# Fitting a nanobody to MlaD

The surface this nanobody covers is a patch of strands and loops, where acidic side chains lie beside leucine, proline and exposed backbone. It belongs to MlaD, an outer membrane lipid asymmetry maintenance protein from Pseudomonadota.

Target sequence: MLNGYKIKARFDNIGGLKVKAAVTMAGVRIGRVSDITFDTGKYQAVVTMDVDGRYKTLPTDTSATILTAGLLGEQYVGLEPGAEEEYLKEGDTIRLTQSAIVLEKLIGQFVTSFAAGESKSK

Starting nanobody: QVQLVESGGGLVQPGGRLRLSCAASGFIVENAKMQWYRQSPGTERELVAAITSLGAIIDYGDSVKGRFTISRDNAKTTVYLEMNSLKPEDTATYYCSARDGGDGYWGRGTQVTVSS

Co-folded model of the target and the binder:
Amino acid sequence: MLNGYKIKARFDNIGGLKVKAAVTMAGVRIGRVSDITFDTGKYQAVVTMDVDGRYKTLPTDTSATILTAGLLGEQYVGLEPGAEEEYLKEGDTIRLTQSAIVLEKLIGQFVTSFAAGESKSK
Amino acid sequence: QVQLVESGGGLVQPGGRLRLSCAASGFIVENAKMQWYRQSPGTERELVAAITSLGAIIDYGDSVKGRFTISRDNAKTTVYLEMNSLKPEDTATYYCSARDGGDGYWGRGTQVTVSS
Repeated sequence: MLNGYKIKARFDNIGGLKVKAAVTMAGVRIGRVSDITFDTGKYQAVVTMDVDGRYKTLPTDTSATILTAGLLGEQYVGLEPGAEEEYLKEGDTIRLTQSAIVLEKLIGQFVTSFAAGESKSK
Repeated sequence: QVQLVESGGGLVQPGGRLRLSCAASGFIVENAKMQWYRQSPGTERELVAAITSLGAIIDYGDSVKGRFTISRDNAKTTVYLEMNSLKPEDTATYYCSARDGGDGYWGRGTQVTVSS
């Protein structure tokens, strides 16, 4: 990765995300996860990403989501651009993040949502 | 031509509720991340909430967390912001935004005023 730059993102839960995981935009690998640390002050994971220097026009309101390739696949970071005119630079932190989906939490949320919604549809 | 048209703003008392709408046209709305921003006079524009093309909801900032909810209806090409427990600090012009192609687009905004 030539002339890359580092950006950070904070997540409440990164699931199984690992260093060297892909960082993608529109399904294209544009970088990799280079470091993962835990912030004891905010109780959040801090993910550092090395973005290839060719991709300098990522808006400051770009969002980062932890995604899974298939059911048993590796986890990776998916970036989606926003509408801001300014771009992320070396050392910037992405403000918009969505943590990894944990299957047990998803099932629990569906049960709670169905119970609230289905009960009222009677 | 991309158009984003906000509506539903108004004057409400503290503790009140409002539902903002953003009618979008001129691009494939279901492929875009949609966002709500707000701006008070003399301040920089700040992100309120975002919803990804896959429907993941990103509530931004502790000041609105738990009170505001973003949603989208791709069949009607409309994005919503449900605002509950409104405070005077929420007084601002609210903008809908999205990116299509290489360009970011912004609506003209709708005014929300929270005052007793």

All structures and outcomes here are predicted, and none is measured. Numbering runs sequentially along each chain, without an antibody scheme. Mutations are always in the binder, and each variant is compared with its parent, the best design so far.

## 1. Ala50 to Ser, Gly104 to Asp

Problem: Ala50 in CDR2 grazes target Leu96, and Gly104 in CDR3 grazes target Ala83. Do these mutations favour or disfavour binding?

Solution: They strongly disfavour predicted binding, leaving no reliable pose. Added polarity may suit these nonpolar neighbours poorly.

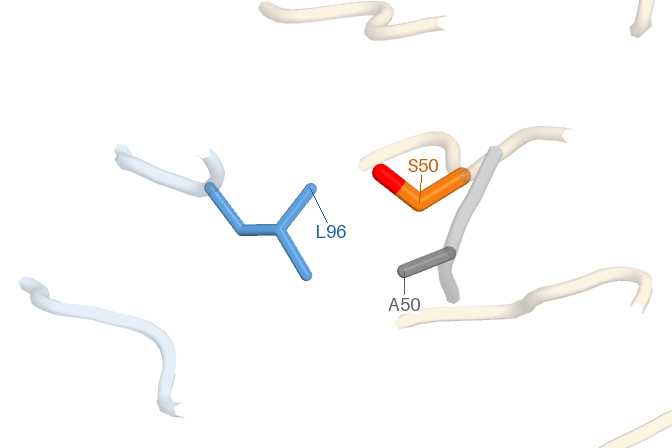
Ala50 to Ser beside target Leu96, with the old side chain gray, the new orange and the target blue. Throughout, dashed lines are the polar contacts of just the one model drawn; some don't hold up in repeat predictions, and the text doesn't count them.

## 2. Gln35 to Arg, Ser97 to Thr

Problem: Gln35 in CDR1 brushes target Asp61, Gly82, Ala83 and Leu96; Ser97 in CDR3 brushes Ala83. Is this pair likely to harm binding?

Solution: Yes, severe harm is predicted, with no convincing placement. Arginine may be too long here.

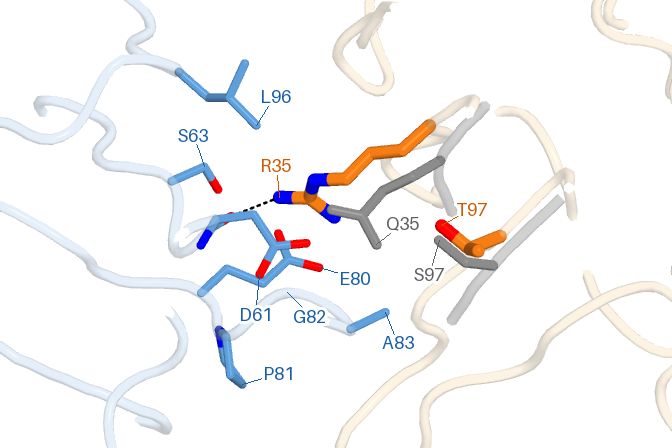
Gln35 to Arg and Ser97 to Thr near target Asp61 and Ala83.

## 3. Arg99 to Ile

Problem: Arg99 in CDR3 rests against target Pro59 and Pro81 and hydrogen-bonds to the backbone of Gly82 and Glu84. Does isoleucine reduce the hold?

Solution: Yes, the modelled hold is greatly reduced and the pose uncertain, plausibly because isoleucine's side chain cannot hydrogen-bond.

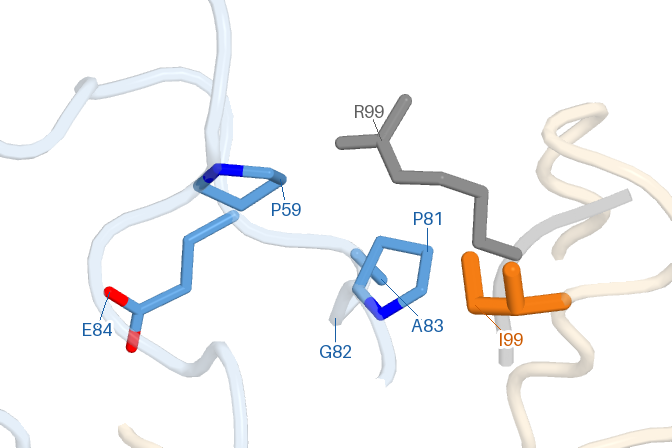
Arg99 to Ile near target Pro59 and Pro81.

## 4. Lys33 to Thr, Tyr105 to Lys

Problem: Lys33 in CDR1 lies against target Ser63 and Glu80, hydrogen-bonding to Ser63 and the backbone of Asp61 and Glu80. Tyr105 in CDR3 skims target Ala83. What happens to binding?

Solution: Predicted binding is about unchanged, so the parent stays. Thr33 hydrogen-bonds to target Glu80 and Lys105 skims Ala83, suggesting that Lys33 is dispensable.

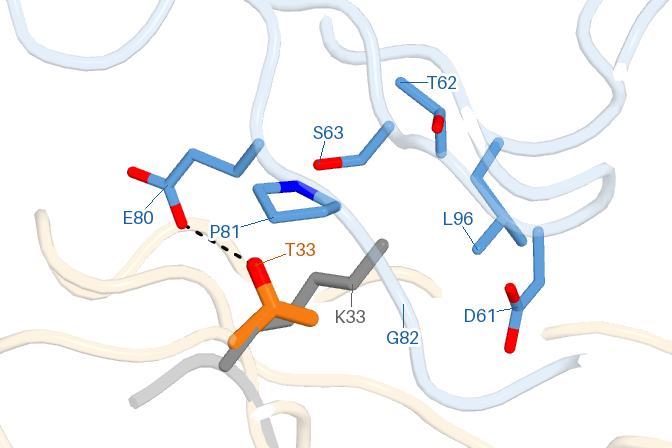
Lys33 to Thr near target Ser63 and Glu80.

## 5. Ile58 to Pro, Arg99 to Tyr

Problem: Ile58 in CDR2 sits against target Leu96 and Thr97, while Arg99 bonds to target backbone. True or false: these mutations change binding very little.

Solution: False; predicted binding deteriorates sharply, without a dependable pose. Tyrosine's rigid ring may fit badly, though neither mutation is isolated.

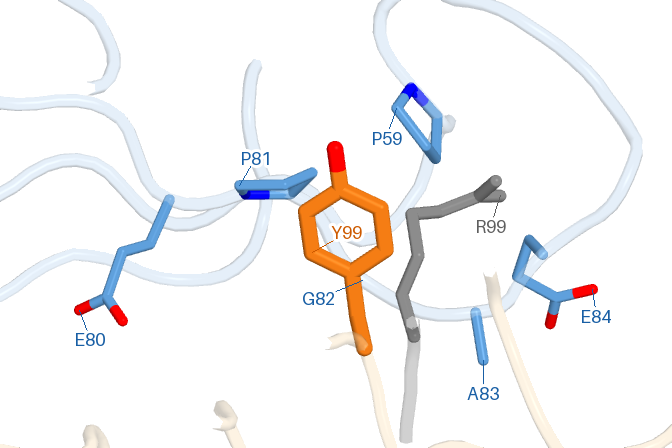
Arg99 to Tyr, laid onto the parent's pose, near target Pro81 and Gly82.

## 6. Thr52 to Asn

Problem: Thr52 in CDR2 lightly contacts target Ser63 and Glu80. Is binding better or worse with asparagine?

Solution: Worse, by prediction, and the placement is uncertain. Such faint contacts do not explain the loss.

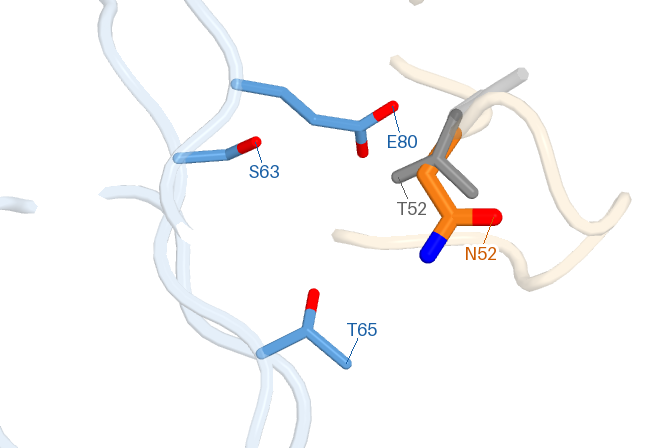
Thr52 to Asn near target Ser63 and Glu80.

## 7. Arg99 to Asn

Problem: Arg99 spans target Pro59, Pro81, Gly82 and Glu84. Does asparagine favour or disfavour binding?

Solution: It favours predicted binding, and this variant becomes the parent. Asn99 keeps the packing against target Pro81 and the bond to Gly82, while binder Lys33 loses its backbone bond to target Glu80. A short amide apparently suffices, but the contacts do not explain the gain.

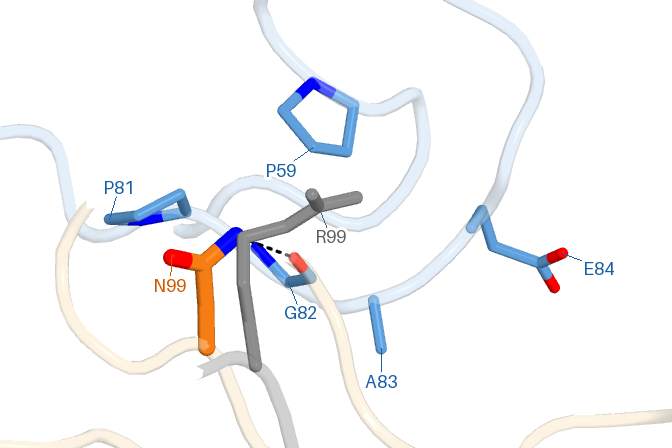
Arg99 to Asn near target Pro81 and Gly82.

## 8. Ala98 to Lys, Gly104 to Leu

Problem: Both CDR3 residues brush target Ala83, and Gly104 also brushes target Gly82. Are these mutations likely to be harmful?

Solution: Yes, likely very harmful: no credible pose is computed. Larger side chains may crowd the target loop.

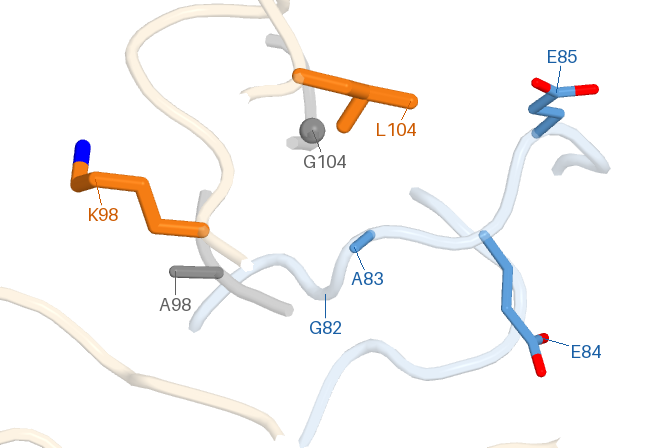
Ala98 to Lys and Gly104 to Leu near target Gly82 and Ala83.

## 9. Ile58 to Leu, Ser97 to Met

Problem: Ile58 leans on target Leu96, and Ser97 grazes target Ala83. May I ask whether this pair loosens the hold?

Solution: Yes, the predicted hold is reduced. Leu58 still meets target Leu96, but Met97 finds no steady partner. The pose shifts, perhaps to accommodate methionine: binder Tyr37 gains target Ala83, while binder Lys33 trades its packing and its bond to target Asp61 for a salt bridge with Glu80.

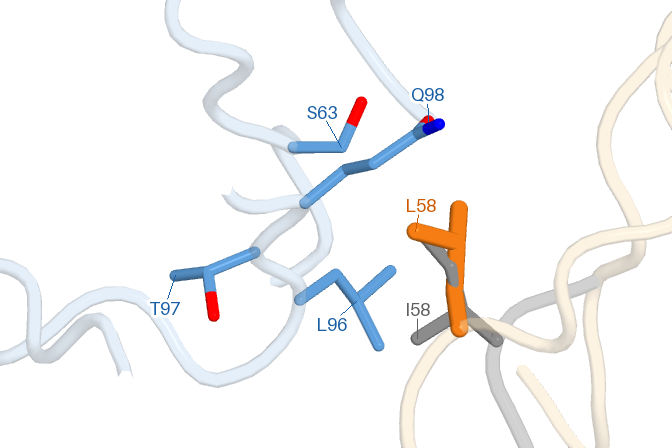
Ile58 to Leu near target Leu96.

## 10. Leu54 to Phe, Ile57 to Trp

Problem: In CDR2, Leu54 just reaches target Leu67, and Ile57 target Gln98. What do aromatic replacements do?

Solution: They greatly impair modelled binding, and no clear pose emerges. Either ring may be too bulky.

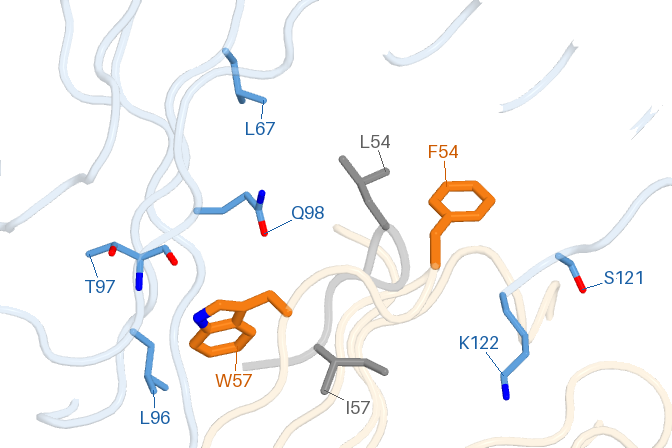
Leu54 to Phe and Ile57 to Trp near target Leu67 and Gln98.

## 11. Lys33 to Met, Ala56 to Leu

Problem: Lys33 bonds to target Asp61 and Ser63 and lies against Glu80; Ala56 in CDR2 skims target Gln98. True or false: binding changes very little.

Solution: False; predicted binding improves, and both mutations are carried forward. Met33 packs against target Ser63 and Glu80, its backbone bonding to Glu80. Leu56 brushes target Thr65, Leu67 and Gln98. Methionine may preserve lysine's packing without the cost of burying a charge, though leucine could also contribute.

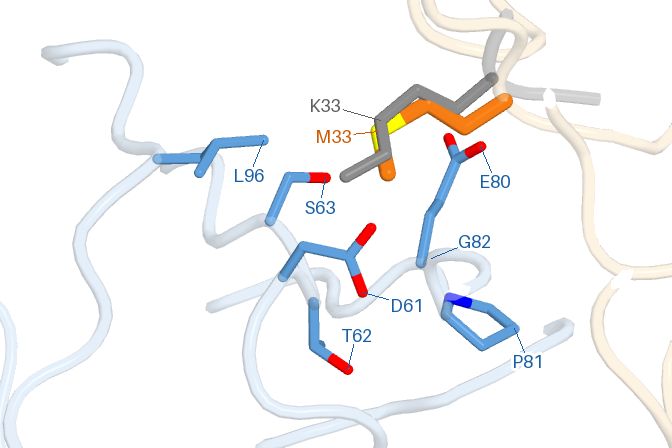
Lys33 to Met near target Ser63 and Glu80.

## 12. Ile58 to Pro, Asn99 to Arg

Problem: Ile58 contacts target Leu96, and Asn99 contacts target Pro81 and Gly82. Does this variant bind better or worse?

Solution: Better, by prediction, making it the parent. Pro58 covers target Leu96 and Thr97, and Arg99 regains target Pro59 and the Glu84 backbone. Binder Gln35 now bonds to the backbone of target Ala83, and binder Ala50 meets target Leu96. These gains may outweigh backbone bonds lost by binder Met33 and Trp106, and the approach of binder Asp59 to the like-charged target Asp12.

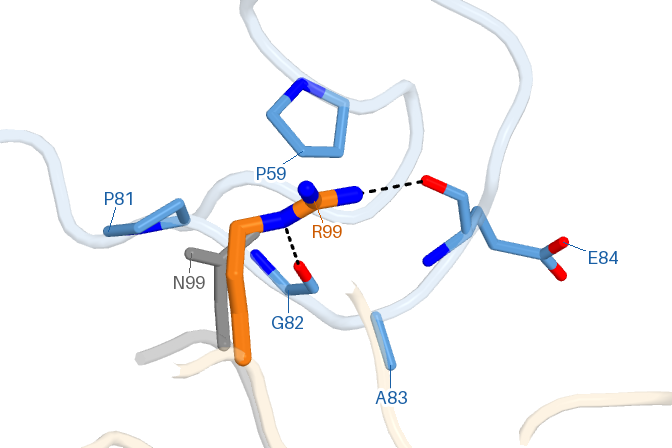
Asn99 to Arg near target Pro59 and Glu84.

## 13. Ser53 to Arg

Problem: Ser53 in CDR2 hydrogen-bonds to target Glu80 through both backbone and hydroxyl. Does arginine favour or disfavour binding?

Solution: It strongly disfavours predicted binding, although Arg53 keeps the backbone bond and adds packing and a salt bridge with target Glu80. A flexible ion pair may be a poor substitute for a small, well-placed hydroxyl.

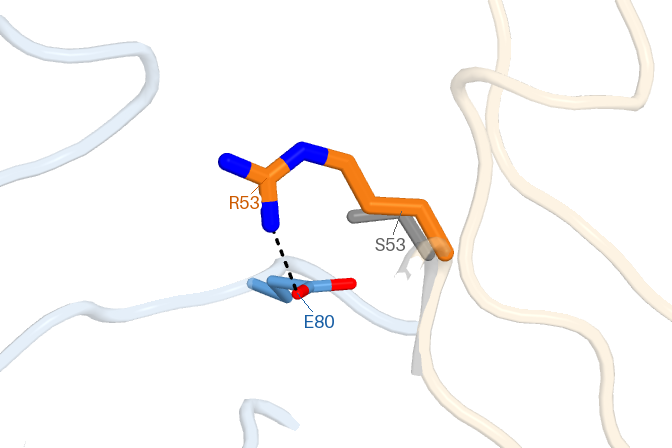
Ser53 to Arg beside target Glu80.

## 14. Pro58 to Ser

Problem: Pro58 rests on target Leu96 and Thr97. Is serine likely to be harmful?

Solution: Yes, a large loss is predicted. Ser58 retains only target Leu96, and binder Asp59 loses its backbone-to-backbone bond with target Thr97. Proline may set a useful backbone shape, though the lost contacts alone need not explain the drop.

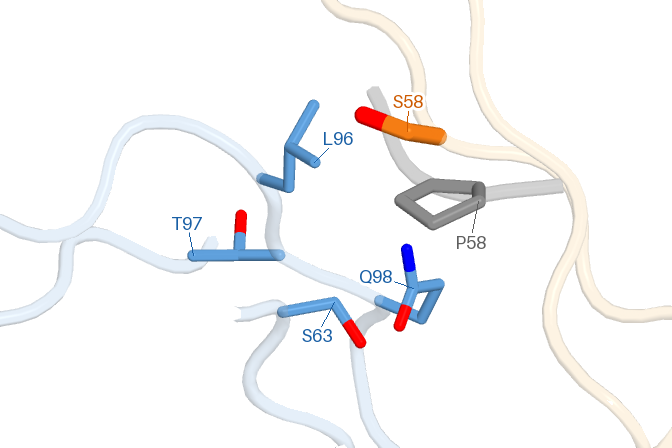
Pro58 to Ser near target Leu96 and Thr97.

## 15. Leu56 to Phe, Arg99 to Thr

Problem: Leu56 now presses against target Gln98, and Arg99 spans target Pro59, Pro81, Gly82 and Glu84. Do these mutations weaken the hold?

Solution: Yes, the computed hold is much weaker. Phe56 adds target Ile101, but Thr99 keeps only target Pro81 and Gly82, and binder Gln35 and Ala50 lose their bond and packing. Asn99 fared well with similar reach, so shortening alone is an incomplete explanation.

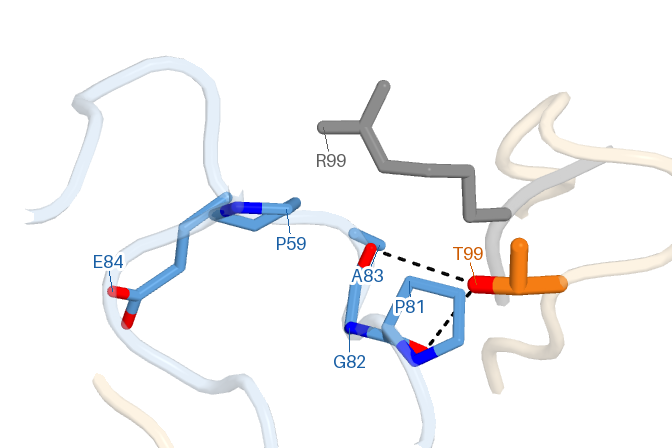
Arg99 to Thr near target Pro81 and Gly82.

## 16. Pro58 to Val, Gly104 to Phe

Problem: Pro58 covers target Leu96 and Thr97, while Gly104 grazes target Ala83. What does this pair do to binding?

Solution: It severely impairs predicted binding, leaving the pose unresolved. Altered backbone shape or crowding by phenylalanine could be responsible.

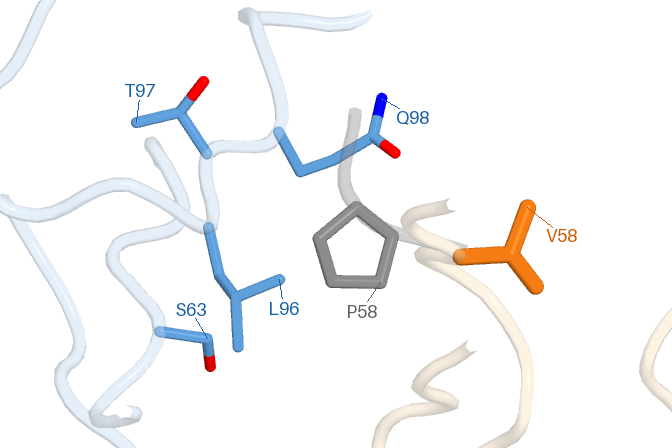
Pro58 to Val, laid onto the parent's pose, near target Leu96 and Thr97.

## 17. Thr52 to Lys, Gly104 to Ile

Problem: Thr52 skims target Ser63, Thr65 and Glu80, and Gly104 skims target Ala83. True or false: these mutations matter little.

Solution: False; modelled binding deteriorates greatly, with no trustworthy placement. Either site may lack room.

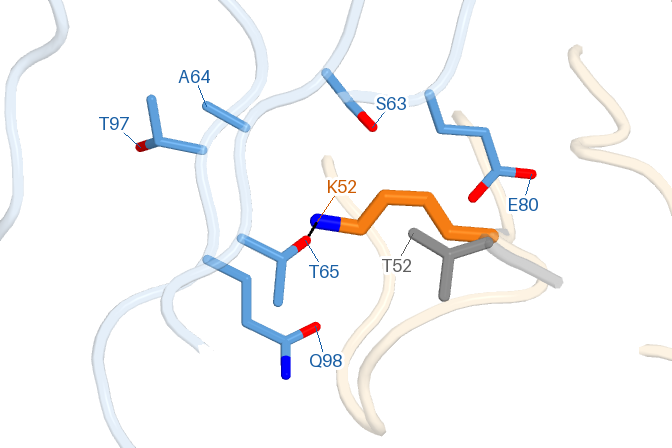
Thr52 to Lys near target Ser63, Thr65 and Glu80.

## 18. Pro58 to Gly, Tyr105 to Leu

Problem: Pro58 lies on target Leu96 and Thr97, and Tyr105 brushes target Ala83. Is this variant better or worse?

Solution: Neither; predicted binding looks about equal, and the parent stays. Gly58 makes no lasting contact, and Leu105 brushes target Ala83. Binder Asp59 loses its bond to target Thr97 but escapes Asp12, while binder Met33 gains target Leu96. These changes may cancel.

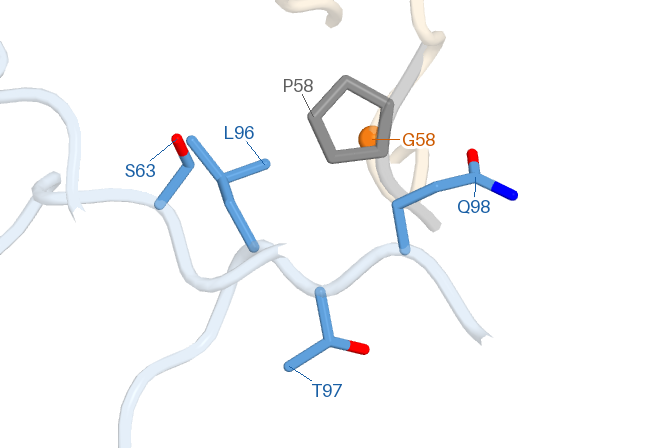
Pro58 to Gly near target Leu96 and Thr97.

## 19. Ser53 to Thr, Ile57 to Tyr

Problem: Ser53 bonds to target Glu80, and Ile57 grazes target Gln98. Do these mutations favour or disfavour binding?

Solution: They strongly disfavour predicted binding, and no reliable pose appears. Threonine keeps a hydroxyl, so its extra methyl or the tyrosine ring may be the obstacle.

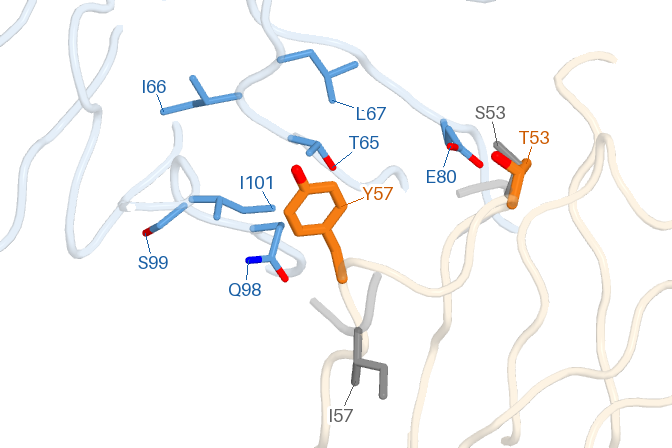
Ser53 to Thr and Ile57 to Tyr, laid onto the parent's pose, near target Glu80 and Gln98.

## What MlaD wants from a binder

The best design is variant 12, predicted to bind far better than the start, with a confidently modelled interface. It carries Lys33 to Met, Ala56 to Leu and Ile58 to Pro, with Arg99 restored.

Final nanobody: QVQLVESGGGLVQPGGRLRLSCAASGFIVENAMMQWYRQSPGTERELVAAITSLGLIPDYGDSVKGRFTISRDNAKTTVYLEMNSLKPEDTATYYCSARDGGDGYWGRGTQVTVSS

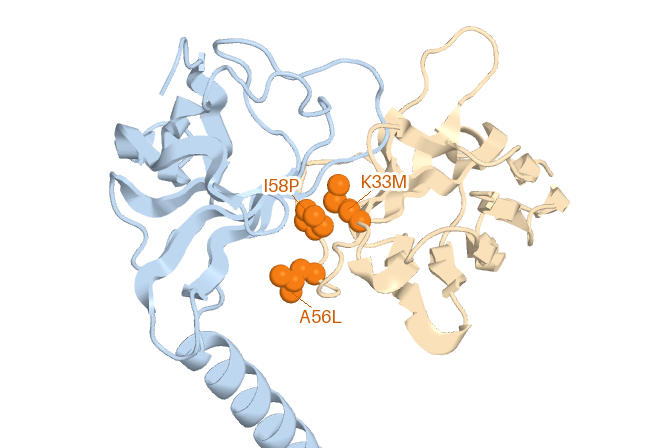
The final complex, with the target pale blue, the binder pale orange and side chains that differ from the start as orange spheres.

The predictions favour well-placed polar groups along the target's stretch from Glu80 to Glu84. Binder Ser53 bonds to target Glu80, Gln35 to target Ala83, and framework Tyr37 to target Asp61 and Glu84. Binder position 99 suits arginine or asparagine, both able to bond to exposed backbone.

Around these bonds, they favour nonpolar packing. Binder Leu47, Ala50, Pro58 and Tyr60 gather on target Leu96. Met33 covers target Ser63 and Glu80, Leu56 meets target Gln98, and Trp106 lies on target Ala83 and Glu84.

Single mutations argue against Asn52, Arg53, Ser58 and Ile99 in the binder. Paired mutations suggest, less certainly, keeping Gly104 and avoiding aromatics at position 57. On this surface, a light contact does not promise room for a larger side chain.